Substitutions in a minibinder against a MarR family regulator

The surface covered by the binder consisted of helices, strands and adjoining loops of a MarR family DNA-binding transcriptional regulator from Hyphomicrobiales. All structures and binding outcomes described here came from prediction, and none was measured.

Target sequence: MASKPQDEPKKEFLGSYLPYLLNRVAREMLKGVDEKFAQHGLTVSKWRILAVLSDQGTRRFGELADLTSIEPATLSRFVSALQKEGLIRRRRSTTDARAVRIALTEHGEAVFNATLPWAGEAENRLAQGLSTTELEQLKRMLIHIYGNIHEHELTDLELNLAIETSE

Starting sequence of the 75-residue binder: MSKKLMEEFLKKAEETKDPDEALEWFFSLPKNVDRDLLDDLADGLYDYIGASPEERKEIKKKITESYEKWKKKNQ

Folding the sequences together gives this model.
């Protein structure tokens, strides 16, 4: 954003500044979920790794970093911890022998499935007062915005939604 | 030098016996790397720990080449 604040109060600016709004929502949304995930030894960030692997399948380290938006140094620490906890494993690709892939174990799948309802509850709280159509539109807009700032290929879901919204 | 940096990276992996600690160290240095380099380093590091001396030499060559390719793109 090129504009800078003036000396007068900026309540109107912040209330319409999208990065500020998104950050506040994301922070507040996480407060209730963190405590529940901690019951399985998870942070929200670790849970997000499990979610990506469950939804997208096995991934190389760099693919996982892109899909989770986790800083590489932090991701390395989380991958090490999740592997030591038996929730993920590394294995060599059957189609590209030089590629090492990260995958959920059966235990990791079980933990993800046990914690998924809590993520659903958090989304339901966020969606109170929004129609199904409004929530879907919001998701499409966020994916579109992400596509404007991200340089890697979109997932199949992201691509399908972007195509629908560009009509 | 790229070869010297990759040599230090692999030495970290040998000292810790934990490839993820070596990755953490490397990415804690101030730099911006892309997905291709991340993948190549992680793959190479995982092969390196259990590799023979000849395999290690080849792995070091491959990751050094990947790092140099990334460096040229991000001058």
């Amino acid at each position: 954003m090129a504009s800078k604040p003036q000396d007068e109060p900026k309540k109107e600016f912040l209330g319409s500044y999208l990065p500020y709004l998104l950050n506040r929502v994301a922070r507040e949304m996480l407060k209730g979920v963190d405590e529940k995930f901690a019951q399985h030894g998870l942070t929200v960030s670790k849970w997000r790794i499990l979610a990506v692997l469950s939804d997208q399948g096995t991934r190389r380290f760099g693919e996982l970093a892109d899909l989770t938006s986790i800083e590489p140094a932090t991701l390395s620490r989380f991958v090490s911890a999740l592997q030591k906890e038996g929730l993920i494993r590394r294995r060599r690709s059957t189609t590209d022998a030089r590629a090492v892939r990260i995958a959920l174990t059966e235990h990791g799948e079980a933990v993800f499935n046990a914690t998924l309802p809590w993520a659903g509850e958090a989304e339901n709280r966020l969606a109170q007062g929004l129609s199904t159509t409004e929530l879907e539109q919001l998701k499409r807009m966020l994916i579109h915005i992400y596509g404007n700032i991200h340089e890697h290929e979109l997932t199949d879901l992201e691509l399908n939604l972007a195509i629908e919204t560009s009509e | 030098m790229s070869k010297k940096l990759m040599e230090e990276f692999l030495k970290k992996a040998e000292e810790t016996k934990d490839p993820d600690e070596a990755l953490e160290w490397f990415f804690s240095l101030p730099k911006n790397v892309d997905r291709d380099l991340l993948d190549d380093l992680a793959d190479g590091l995982y092969d390196y720990i259990g590799a023979s001396p000849e395999e290690r030499k080849e792995i070091k060559k491959k990751i050094t080449e990947s790092y140099e390719k990334w460096k040229k793109k991000n001058q």

Each mutant was made from, and compared with, the parent sequence, meaning the best design up to that point. All substitutions were in the binder.

Leu38Met altered helix 3 of the starting design, which had no reliable bound pose from which to assign contacts. With this substitution, the binder was predicted to bind more tightly, and the mutant became the parent sequence. Met38 lay against target Gly62 and Pro72, where a flexible, unbranched side chain may have fitted better than leucine.

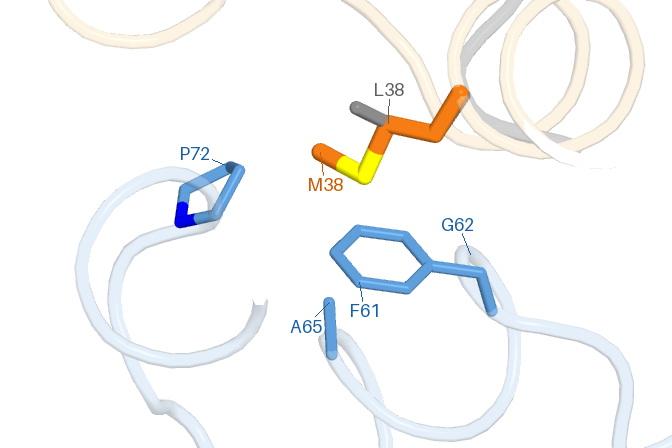
Leu38Met is shown near target Gly62 and Pro72, with the old side chain gray, the new one orange and target residues blue. Only one of the repeated predictions is pictured each time, with dashes for its possible hydrogen bonds; a bond that most other predictions lack is treated as absent in the text.

Glu24Tyr replaced a helix 2 residue that touched target Ala73 and formed a salt bridge with Arg77. The mutant was predicted to bind about as before and was set aside. Tyr24 still touched both residues, while binder Glu21 took over the salt bridge, possibly compensating for the lost charge.

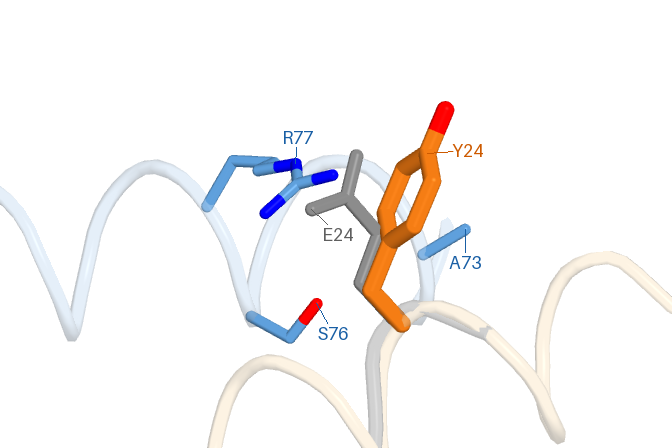
Glu24Tyr is shown with target Ala73, Ser76 and Arg77.

Phe27Leu in helix 2 was combined with Arg35Phe and Asp39Gln in helix 3. Phe27 had contacted target Phe61, Pro72 and Ala73, Arg35 had paired with target Asp66, and Asp39 had engaged target Arg60 and the Gly62 backbone. The prediction indicated a large affinity loss. No reliable pose remained, perhaps because an aromatic contact and charge pairing were removed together.

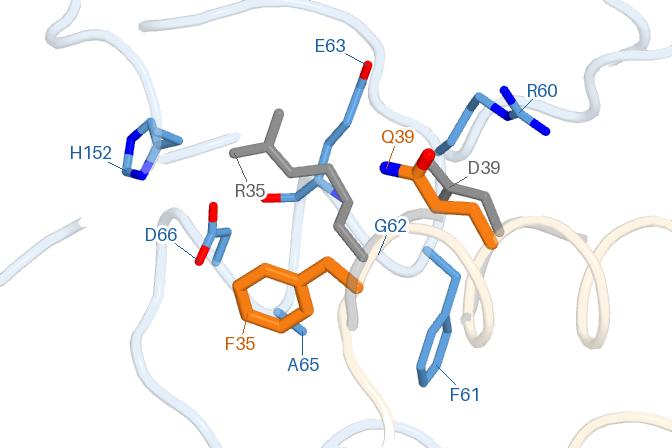
Arg35Phe and Asp39Gln are superimposed on the earlier pose near target Arg60, Gly62 and Asp66.

Asp18Asn and Arg35Pro were introduced together. Asp18, in a loop, had bonded to target Ser80 and Lys84, and Arg35 had stretched across target Gly62, Glu63, Asp66 and His152. The pair destabilized the modelled complex. Asn18 made no lasting contact, and Pro35 reached only target Gly62 and Asp66. Both positions lost their salt bridges, and proline may also have disturbed helix 3.

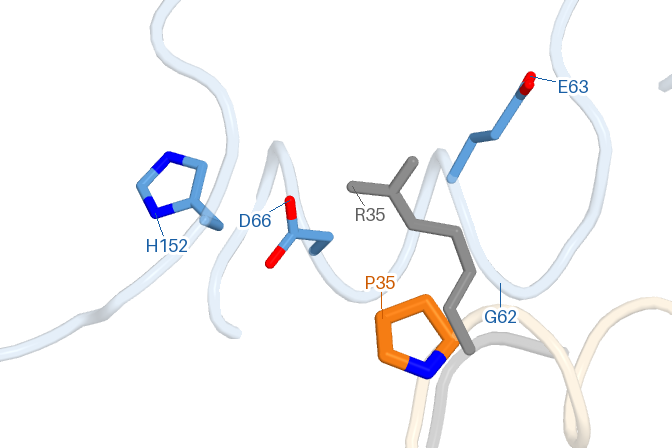
Arg35Pro is shown with target Gly62, Glu63, Asp66 and His152.

Arg35Tyr and Asp47Gln replaced helix 3 residues that formed salt bridges with target Asp66 and Arg92, respectively. With both in place, predicted binding was tighter, and they were carried forward. Tyr35 covered target Gly62, Ala65 and Asp66, while Gln47 lay against target Arg92, Arg98 and Val100 and hydrogen-bonded to the Arg98 backbone. Closer fit apparently outweighed charge pairing, although neither substitution was tested alone.

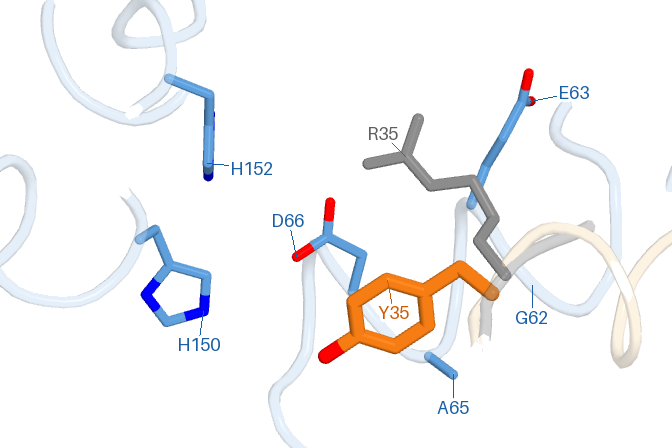
Arg35Tyr is shown with target Gly62, Ala65 and Asp66.

Leu23Met changed a helix 2 residue that only grazed target Ser76. The binder was now expected to bind less readily, so leucine was retained. Met23 reached target Phe61, an added contact that did not explain the decline.

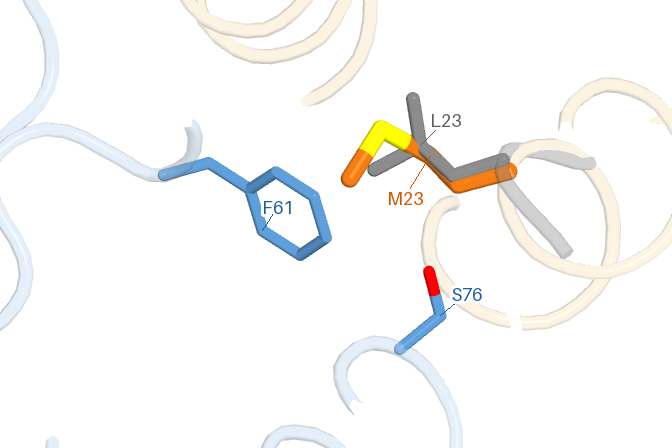
Leu23Met is shown near target Phe61 and Ser76, with the old binder superimposed on the new pose.

Glu24Trp, Pro30Tyr and Lys62Trp were combined. Glu24 had contacted target Ala73 and Arg77, loop residue Pro30 had no persistent partner, and Lys62 in helix 4 had brushed target Arg98. The computation indicated an affinity gain, and all three entered the parent sequence. Trp24 lay on target Ala73 and Arg77 and made a backbone hydrogen bond to Ser76, Trp62 rested against target Arg98, and Tyr30 stayed off the interface. Binder Glu21 again paired with target Arg77. Broad indole rings can pack well against arginine, which may have contributed.

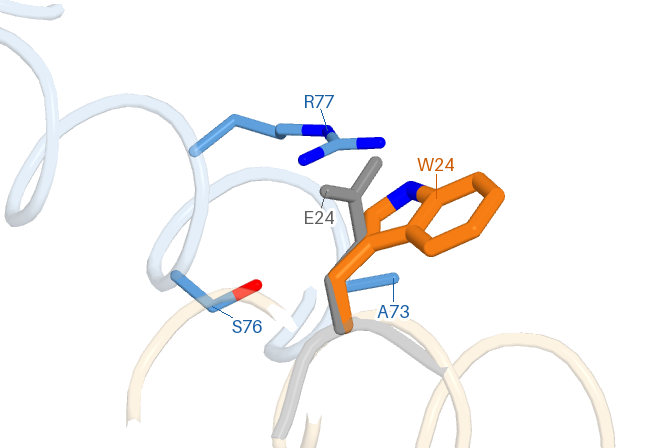
Glu24Trp is shown near target Ala73, Ser76 and Arg77, with the old binder superimposed on the new pose.

Asp20His was paired with Lys31Arg. Asp20 in helix 2 had touched target Ser80 and formed a salt bridge with Arg90, whereas loop residue Lys31 had no regular contact. The pair left predicted stability essentially unchanged and was not kept. Arg31 remained free of the target, while His20 met target Ser76, Val79 and Ser80, perhaps offsetting the lost salt bridge.

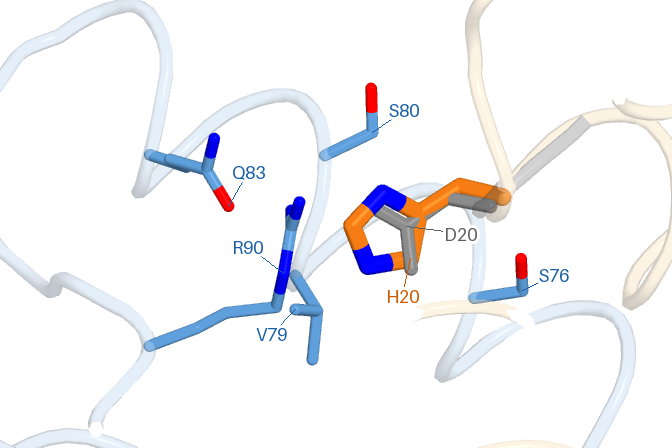
Asp20His is shown with target Ser76, Val79, Ser80 and Arg90.

Glu21Lys, Ser28Gly and Gln47Phe were made together. Glu21 had paired with target Arg77, Ser28 had skimmed target Ala73, and Gln47 had hydrogen-bonded to target Arg92 and the Arg98 backbone. With these changes, the binder was predicted to bind more loosely. Lys21 lost its partner, Gly28 remained marginal, and Phe47 packed against the target without the hydrogen bonds. Lost polar contacts, or a helix 2 loosened by glycine, could have been responsible.

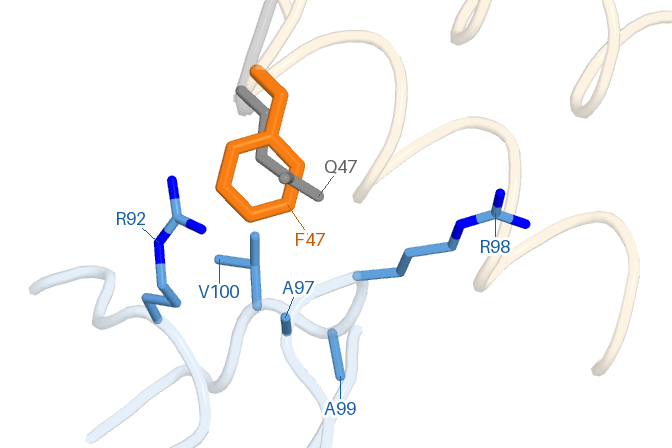
Gln47Phe is shown with target Arg92, Arg98 and Val100.

Leu23Lys and Ala42Phe altered residues that met target Phe61 from helices 2 and 3. The binder was now expected to bind far less readily. It could not be placed reliably, suggesting that this nonpolar site did not tolerate the charge, the added bulk or both.

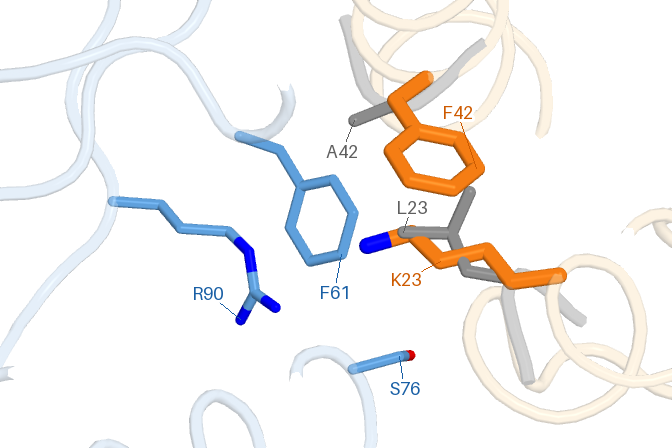
Leu23Lys and Ala42Phe are shown with target Phe61, Ser76 and Arg90.

Glu21His, Leu23Phe and Phe27Ala changed the partner of target Arg77 and two residues adjoining target Phe61. A large affinity loss was predicted. Again no dependable pose emerged, as with the earlier mutant lacking Phe27. That ring was plausibly an anchor, although neither mutant isolated it.

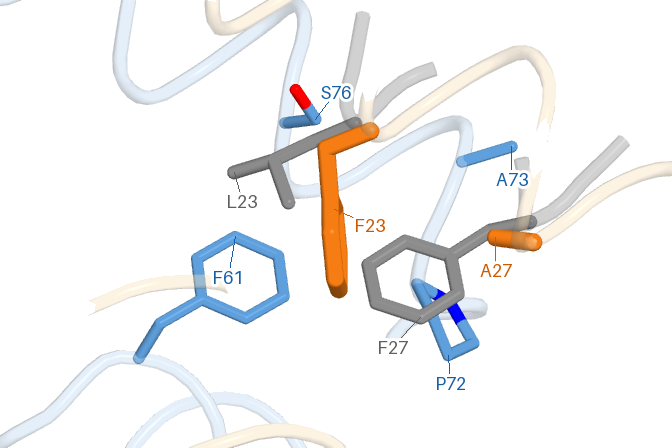
Phe27Ala and Leu23Phe are shown with target Phe61, Pro72 and Ala73.

Glu21Lys, reversing the charge opposite target Arg77, was combined with Leu29Ile, at a helix 2 position outside the interface. The modelled complex was about as stable as before, and the parent sequence was retained. Neither new residue held a target contact. The Glu21 salt bridge thus seemed dispensable, pointing to Ser28Gly or Gln47Phe as the cause of the earlier decline with Lys21.

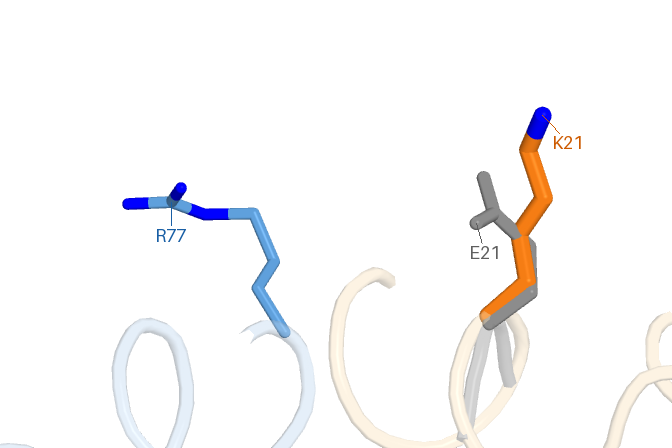
Glu21Lys is shown with target Arg77.

Asn32Asp and Lys71Thr affected loop and helix 4 positions without sustained target contacts. With both introduced, the binder was predicted to bind much as before, and neither was kept. The new residues also made no lasting contact, consistent with that result.

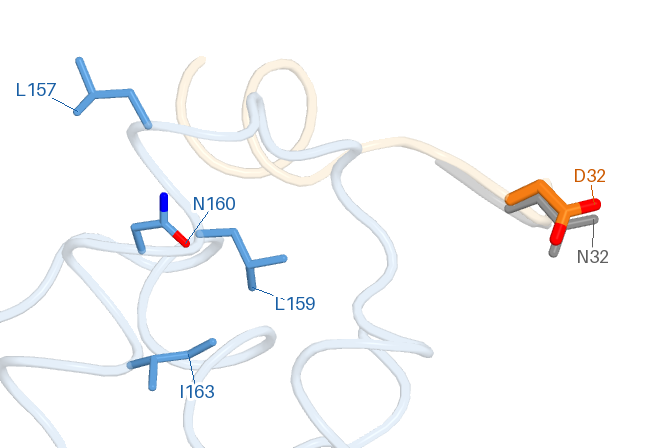
Asn32Asp is shown with target Leu157, Leu159, Asn160 and Ile163.

Asp20Phe replaced the partner of target Ser80 and Arg90, and Asn74Asp changed a noncontacting residue in helix 4. The binder was now predicted to bind much less readily. Phe20 lay against target Val79, Ser80 and Arg90, and Asp74 found no partner. Because histidine had been tolerated at position 20, loss of the salt bridge alone was an unlikely cause. A wholly nonpolar ring may have suited this partly polar site poorly, though an effect of Asp74 was not excluded.

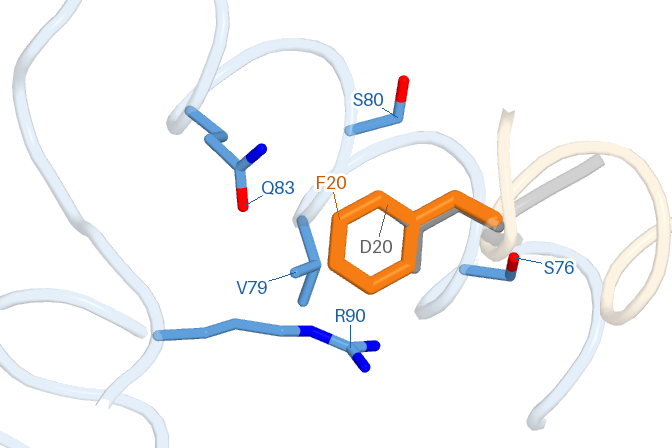
Asp20Phe is shown with target Val79, Ser80 and Arg90.

Asp18Leu, Tyr35Phe and Asp39Glu were combined. Asp18 had paired with target Lys84, Tyr35 had covered target Gly62, Ala65 and Asp66, and Asp39 had engaged target Arg60 and the Gly62 and Glu63 backbone. The computation indicated a large affinity loss. Leu18 had no stable contact, Phe35 shifted to target Gly62 and Glu63, and the Glu39 hydrogen bonds moved to the backbone of target Phe61 and Gly62. Binder Leu23 lost target Phe61, and binder Asp40 lost target Arg60. The longer acid or the missing hydroxyl may have shifted the interface.

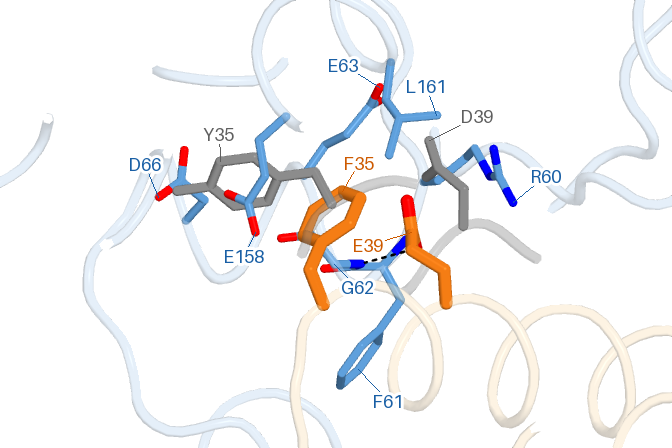
Asp39Glu and Tyr35Phe are shown with target Arg60, Phe61, Gly62 and Glu63.

Leu29His and Leu45Ser replaced leucines in helices 2 and 3 that had no consistent target contact. The pair stabilized the predicted complex and was adopted. Neither new residue engaged the target, although binder Asp43 gained contact with target Val100 and binder Asp18 lost its salt bridge to target Lys84. These contacts did not clearly explain the gain.

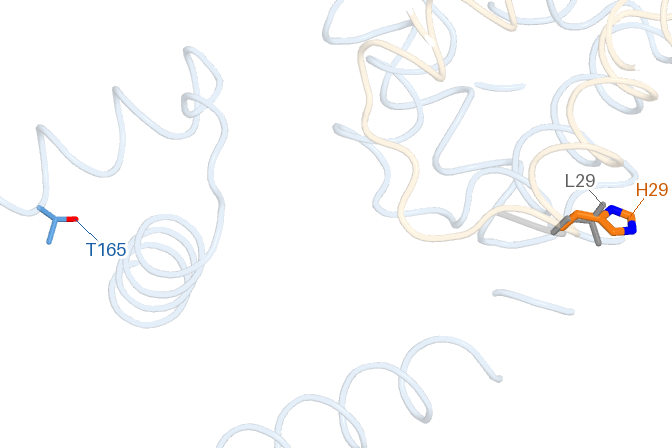
Leu29His is shown with target Thr165.

This mutant was the best design overall, with a confidently modelled interface and far better predicted binding than the start. It carried Glu24Trp, Leu29His, Pro30Tyr, Arg35Tyr, Leu38Met, Leu45Ser, Asp47Gln and Lys62Trp.

Final sequence: MSKKLMEEFLKKAEETKDPDEALWWFFSHYKNVDYDLMDDLADGSYQYIGASPEERKEIKKWITESYEKWKKKNQ

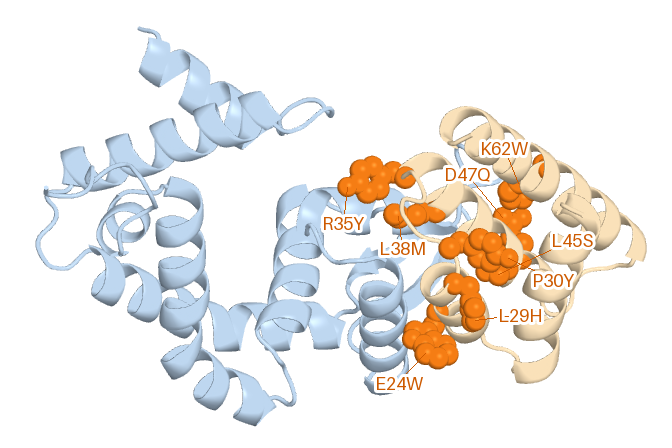
The final complex is shown with the target pale blue, the binder pale orange and side chains differing from the start as orange spheres.

Overall, the predictions favored a nonpolar center of binder Leu23, Phe27, Met38 and a small Ala42 around target Phe61, Gly62, Pro72 and Ala73. Beside it, they favored binder Tyr35 over target Ala65 and Asp66, and short acids at binder positions 39, 40 and 43 facing target Arg60. At the edges, the preferred design placed Trp24 and Trp62 against target arginines and a hydrogen-bonding Gln47 by target Arg92 and Arg98, although each arrived with other substitutions. The predictions disfavored methionine at binder position 23, along with combinations that removed Phe27, put charge or bulk beside target Phe61, replaced Asp39, or introduced proline at binder position 35 or phenylalanine at 20, 35 or 47.